The target is a putative thioredoxin from Entamoeba.

Target sequence: MEIKEQQEFLNTISNGRTIVFYHSSSCPSCRSIEPFFDEQVKLCQNEQLQFLKVNITDFPEIAQENNIRSVPTFVSYVNGVSTKRFTGAYRDEVERMISKNIKMLNE

Starting minibinder sequence: SIEEVERIIRDYADDPEQLVEILRNNARLLLRQGIFRQAGRFILDIMIENGYFEAARRLRELVREVLRRAQ

All structures and binding outcomes described here are computed predictions, and none has been measured.

The first variant, Tyr12→Gln + Asn26→His, is predicted to bind more weakly than its parent, the starting design. In the parent, Tyr12 on helix 1 rests against target Thr83, while Asn26 on helix 2 lies against target Val81 and hydrogen-bonds to the backbone and side chain of target Ser82. The variant cannot be placed reliably on the target. Glutamine lacks the aromatic surface of tyrosine, and histidine may not reproduce the hydrogen-bonding geometry of asparagine, so either replacement could be responsible. Neither is kept.

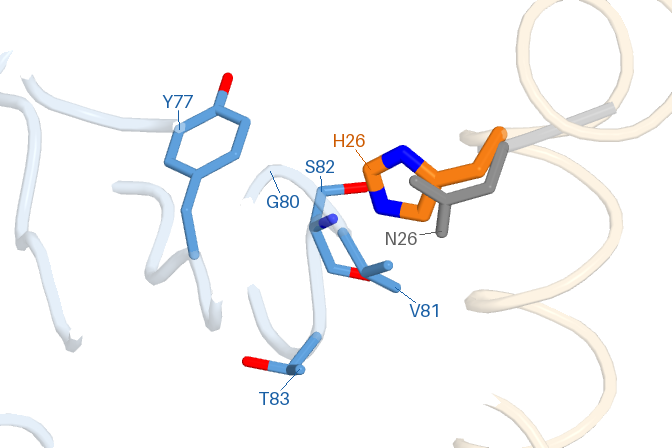
Asn26→His is overlaid on the parent's pose near target Val81, Ser82 and Thr83, with the old side chain in gray, the new one in orange and target residues in blue. Here and below, any dashes link polar atoms that lie close in one sampled model; only those that persist from model to model count as bonds in the text.

Asp11→Lys + Gln18→Trp also weakens predicted binding. Binder Asp11, on helix 1, originally touches target Met104, and Gln18, on helix 2, hydrogen-bonds to the backbone of target Thr83 while leaning on Lys84. No dependable arrangement emerges for the variant. A bulky indole may be a poor substitute for an amide that meets the target backbone, but its effect cannot be separated from the charge reversal at position 11. The starting design remains the parent.

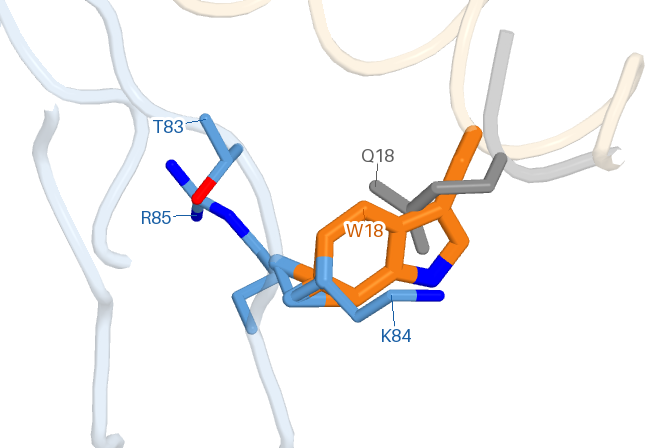
Gln18→Trp is shown with target Thr83, Lys84 and Arg85.

With Gln18→Asn alone, the design is predicted to bind more tightly. Asparagine keeps the amide on a side chain shorter by one methylene, and the hydrogen bond to the backbone of target Thr83 survives. Packing against target Lys84 is lost in this model, but that lysine now forms a salt bridge with Asp15 in a binder loop. The shorter side chain may let the charged groups approach one another. This variant becomes the parent.

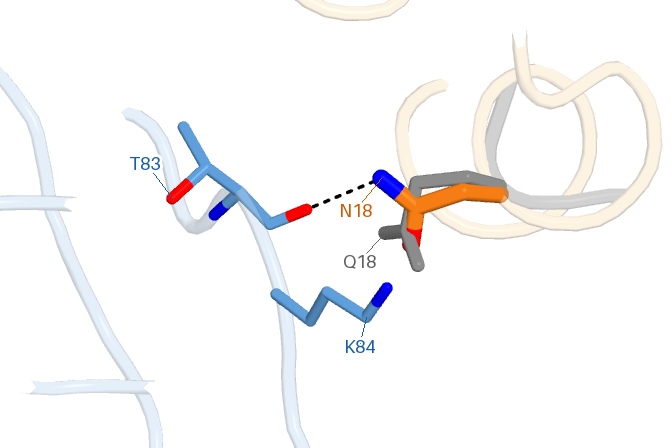
Gln18→Asn is shown beside target Thr83 and Lys84.

Asn25→Lys is predicted to bind far more weakly and is discarded. The parent's Asn25, on helix 2, sits against target Arg85, whereas the lysine variant has no well-defined position on the target. A likely explanation is repulsion, since the replacement brings a positive charge to a site that faces arginine.

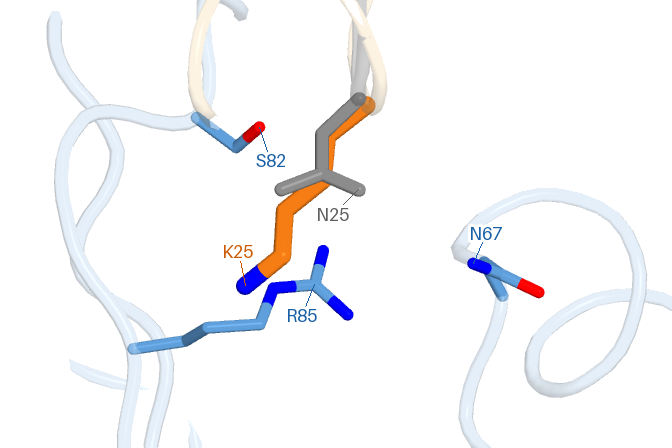
Asn25→Lys is superimposed on the parent's pose, with target Asn67, Ser82 and Arg85.

For Glu4→Leu + Asn25→Phe, the prediction is much tighter binding. On helix 1, Leu4 gives up the glutamate's hydrogen bond to target Asn79 but still lies against that residue. Phe25 keeps the contact with target Arg85 and also reaches Asn67, plausibly because an aromatic ring packs well against flat guanidinium and amide groups. Elsewhere, binder Ile8 gains contact with target Thr83, binder Tyr12 meets target Lys84, and the backbone of binder Asp11 hydrogen-bonds to target Lys100. The salt bridge from binder Arg32 to target Glu65 is lost. The gain cannot be assigned to either replacement alone, and both are carried forward.

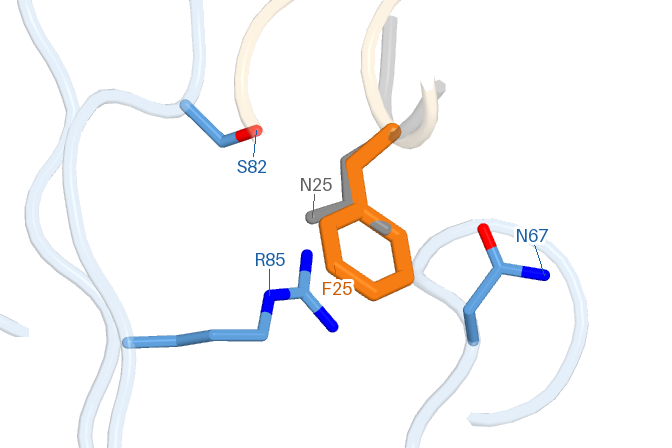
Asn25→Phe appears with target Asn67, Ser82 and Arg85.

Leu4→Phe + Phe25→Val is predicted to bind much more weakly than this new parent. Phe4 touches target Val78 as well as Asn79, but Val25 only grazes target Asn67, Ser82 and Arg85. Binder Asn26 also trades its hydrogen bond to the side chain of target Ser82 for simple packing. A short, branched valine probably cannot cover the surface that the ring occupied, although a cost from Phe4 is not excluded. Leu4 and Phe25 stay.

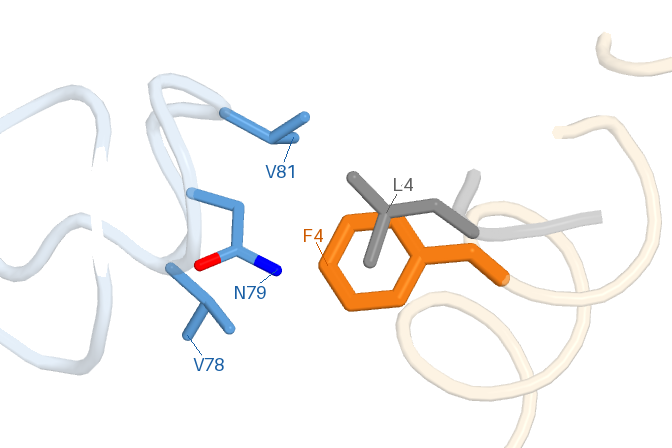
Leu4→Phe is drawn with target Val78, Asn79 and Val81.

The variant Asp11→Ile + Tyr12→Glu + Ile22→Tyr suffers a large loss in predicted binding. In the parent, Asp11 contacts target Lys100 and Met104, Tyr12 lies among target Thr83, Lys84, Lys100 and Met104, and Ile22 on helix 2 rests on target Thr83. The variant's placement is too uncertain to reveal new contacts. Exchanging a broad ring for a carboxylate while enlarging residue 22 could disrupt the packing around target Thr83, but the individual effects are unresolved. The parent is unchanged.

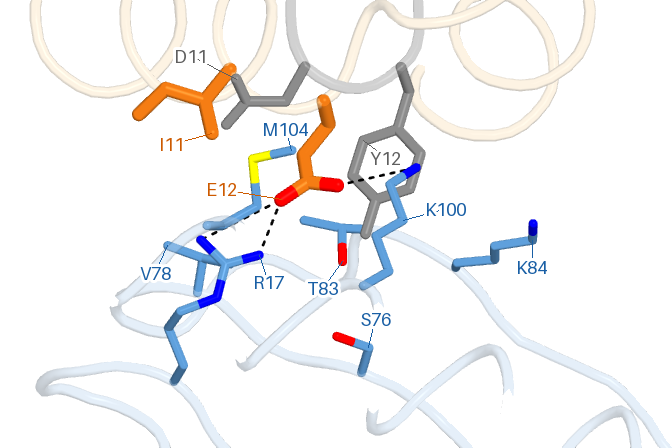
Tyr12→Glu and Asp11→Ile are shown among target residues including Thr83, Lys84, Lys100 and Met104.

Leu59→Thr leaves predicted binding about the same. The position is on helix 4, where neither side chain makes a lasting contact with the target. Binder Leu29 gains a contact with target Val81, without evident benefit, and the replacement is not adopted.

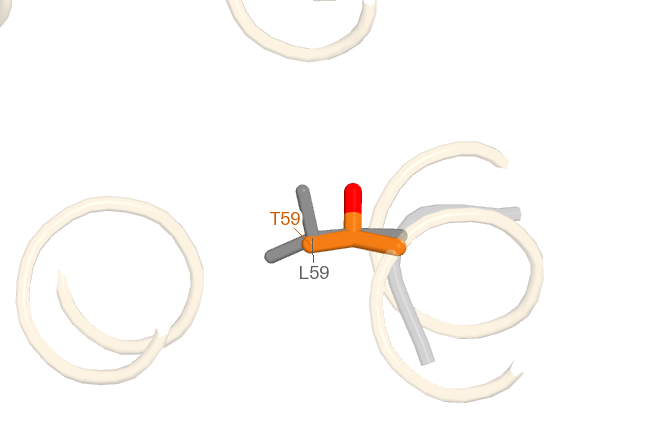
Leu59→Thr is shown with no target residue near enough to draw.

Much weaker binding is predicted for Arg28→Tyr. From helix 2, Arg28 forms a salt bridge with target Glu65, while the tyrosine finds no steady partner. Because this is a single replacement, it suggests that the charge pair matters: a neutral phenol cannot complement a carboxylate as the long, positively charged arginine does. Arg28 is retained.

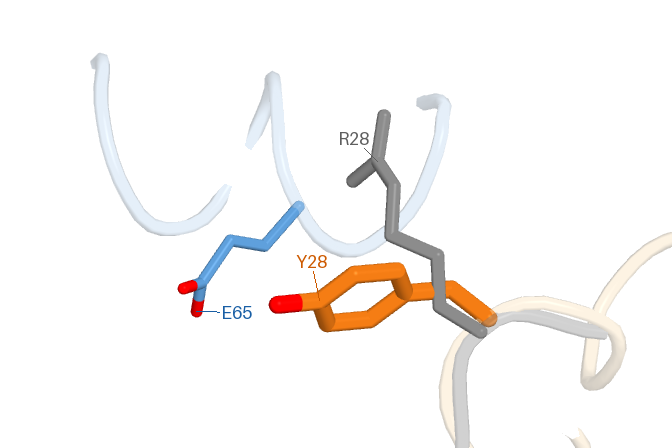
Arg28→Tyr is shown with target Glu65.

Ile22→Asn + Arg32→Glu is likewise predicted to bind far more weakly. Asn22 still touches target Thr83 and adds hydrogen bonds to its backbone and to target Ser82, while residue 32 on helix 2 has no persistent contact before or after. The contacts alone therefore do not explain the loss. The new hydrogen bonds may fail to repay the cost of removing water from the amide, or Glu32 may be repelled by target Glu65, which Arg32 paired with earlier. Both replacements are dropped.

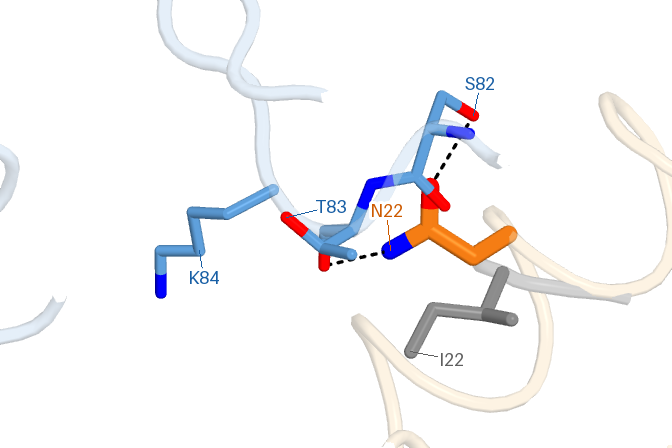
Ile22→Asn appears beside target Ser82, Thr83 and Lys84.

Ser1→Met + Gln33→Ala + Glu49→Arg is predicted to bind more tightly. These positions lie at the binder's amino terminus, on helix 2 and on helix 3, respectively, and none engages the target steadily in either design. Binder Leu29 comes to rest on target Val81, while Leu4 loses contact with target Asn79 and Ile8 with target Val78. The improvement may be indirect, perhaps through helix stability or overall charge, but the contacts give no clear cause. All three replacements pass into the new parent.

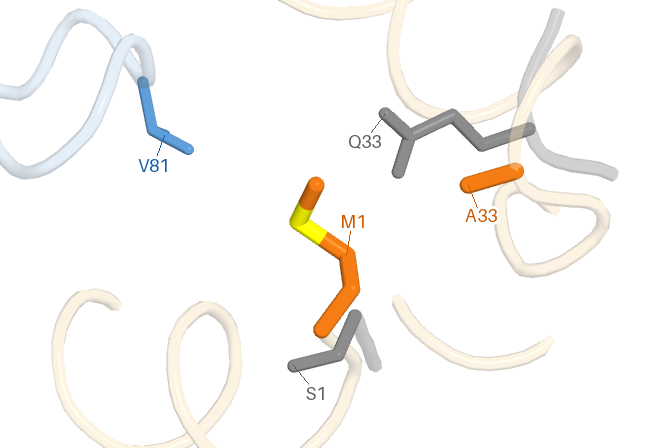
Ser1→Met and Gln33→Ala are drawn with target Val81.

Leu59→Thr, made in this parent, gives weaker predicted binding and is set aside. As before, the helix 4 position has no stable contact with the target. Threonine is more polar than leucine and less suited to a helix, so it might unsettle the binder's fold. Any such cost must depend on the surrounding sequence, because the same replacement was neutral earlier.

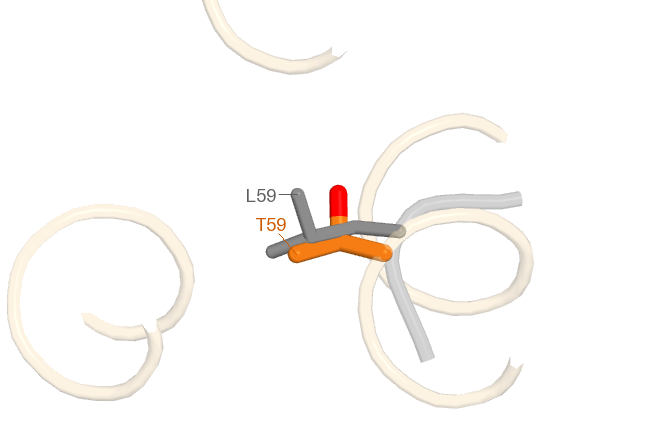
Leu59→Thr is shown without target residues, none being close enough to include.

The Arg69→Ala variant is predicted to bind about as tightly as the parent. Neither residue at this helix 4 position holds a contact with the target, which is consistent with the charge and length of the side chain being dispensable here. The parent keeps Arg69.

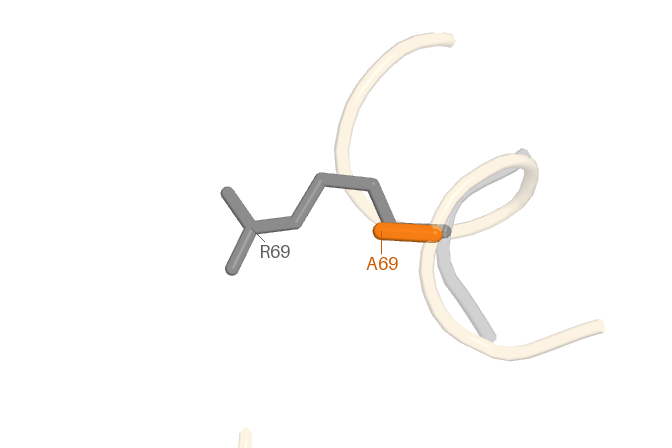
Arg69→Ala has no target residue within drawing distance.

Asn18→Tyr sharply weakens predicted binding and is not kept. In the current parent, Asn18 hydrogen-bonds to the backbone of target Thr83 and also touches Lys84. With tyrosine, the model yields no trustworthy binding geometry. The site appears to suit a compact amide better than a large ring, a reading that agrees with the gain from shortening glutamine and with the loss in the earlier variant containing tryptophan.

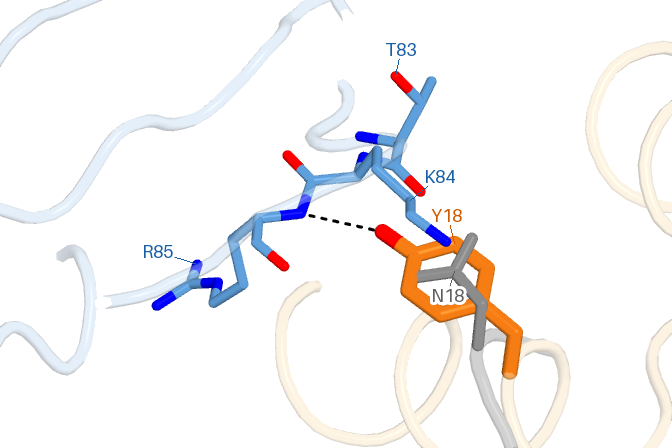
Asn18→Tyr is shown alongside target Thr83, Lys84 and Arg85.

After Ile48→Glu, predicted binding is essentially unchanged. Although a hydrophobic side chain becomes a charged one, this helix 3 position makes no consistent target contact in either form, which may be why the change is tolerated. The replacement is not carried forward.

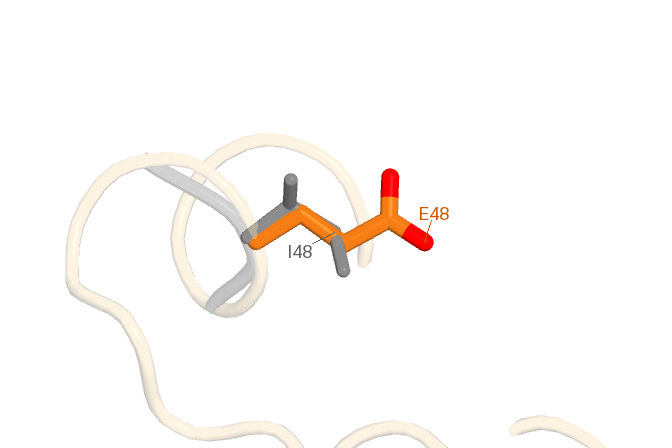
Ile48→Glu is pictured with no target residue close enough to appear.

Ile8→His + Asp15→Trp is expected to bind much more weakly. The parent's Ile8, on helix 1, fits against target Val81 and Thr83, and its loop residue Asp15 pairs with target Lys84. The variant does not settle into a credible complex. Tryptophan cannot form the salt bridge, and histidine is a more polar partner for valine than isoleucine is, so either or both may contribute. The parent stands.

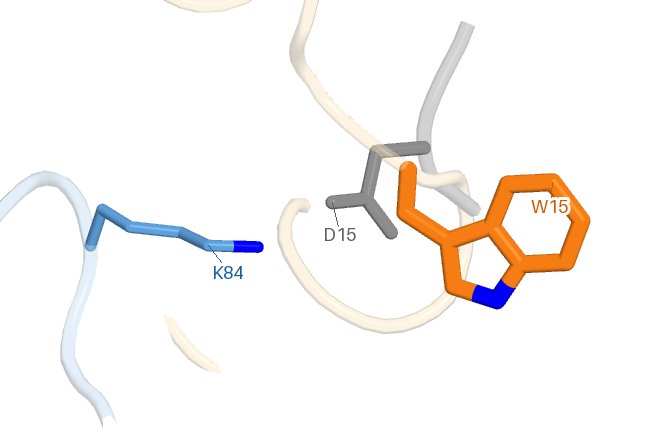
Asp15→Trp is laid over the parent's pose beside target Lys84.

Asn26→Val produces a large drop in predicted binding and is rejected. Binder Asn26 contacts target Val81 and hydrogen-bonds to both the backbone and side chain of target Ser82; with valine, the binder's position becomes uncertain. Valine is similar in size but cannot make side-chain hydrogen bonds, which points to those bonds as important. The earlier variant containing histidine is compatible with a preference for the particular geometry of asparagine.

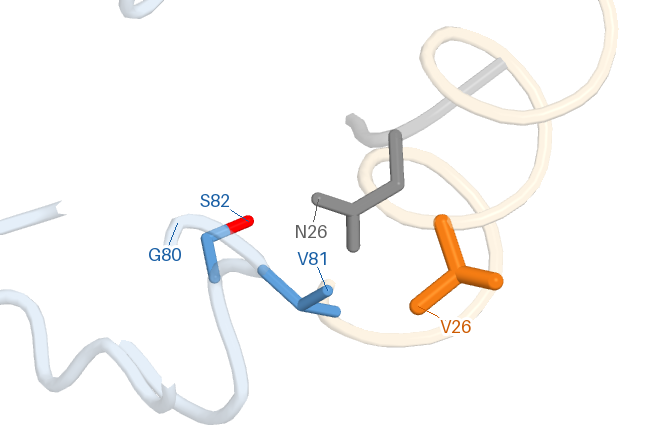
Asn26→Val is overlaid on the parent's pose with target Gly80, Val81 and Ser82.

With Ile22→Lys, the design is predicted to bind far more weakly, so Ile22 is retained. The isoleucine packs against target Thr83, and no reliable placement is found for the lysine variant. Burying a charge at this packing site is probably costly. Together with the variants containing tyrosine and asparagine here, both of which carried other replacements, the result suggests a preference for a moderately sized aliphatic side chain.

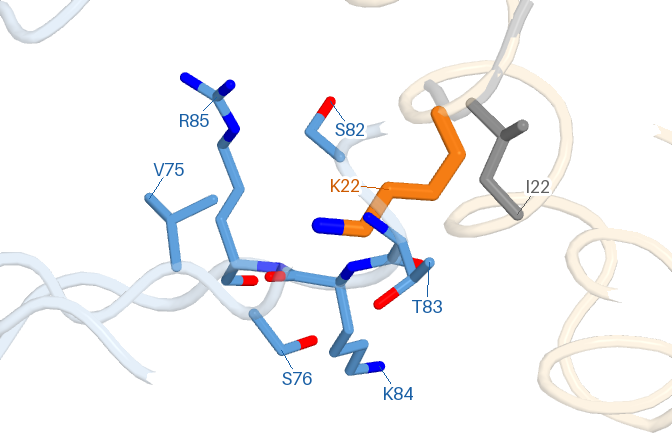
Ile22→Lys is superimposed on the parent's pose among target residues including Ser82, Thr83, Lys84 and Arg85.

The best design overall carries Ser1→Met + Glu4→Leu + Gln18→Asn + Asn25→Phe + Gln33→Ala + Glu49→Arg. It is predicted to bind much more tightly than the starting design, and its interface is modelled with confidence.

Final sequence: MIELVERIIRDYADDPENLVEILRFNARLLLRAGIFRQAGRFILDIMIRNGYFEAARRLRELVREVLRRAQ

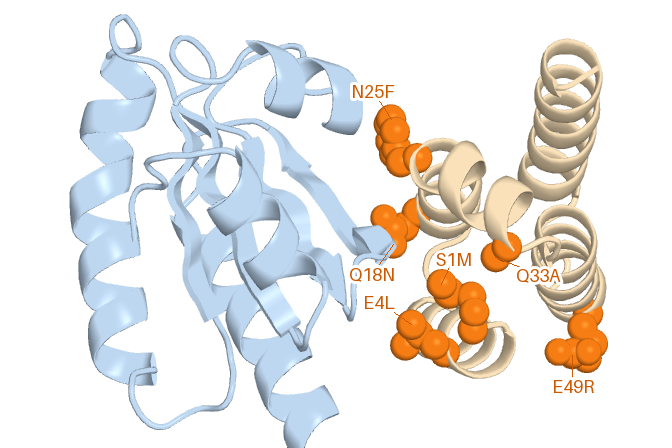
The final complex is shown with the target in pale blue, the binder in pale orange and the side chains that differ from the start as orange spheres.

The predictions favor a binder that lays helices 1 and 2 against the target strand running from Val81 to Arg85. Along this strand they favor short amides at binder positions 18 and 26, which hydrogen-bond to target Thr83 and Ser82, respectively. Nonpolar packing accompanies these bonds, with binder Ile22 on target Thr83, Ile8 on target Val81 and Thr83, and Leu29 on target Val81. Aromatic rings appear to suit the broader surfaces, with binder Phe25 against target Asn67 and Arg85, and binder Tyr12 reaching from the strand to target Lys100 and Met104, which binder Asp11 also contacts. The support for both rings, however, comes from combined replacements. Complementary charges complete the interface: binder Arg28 pairs with target Glu65 and, on less direct evidence of its value, binder Asp15 pairs with target Lys84.

The predictions disfavor large rings at binder position 18, lysine at 22 or 25, loss of the amide at 26 and loss of the arginine at 28. Extra hydrogen bonds or contacts do not in themselves ensure tighter predicted binding. Replacements away from the interface can be neutral, helpful or harmful, and are best judged in the sequence that will carry them.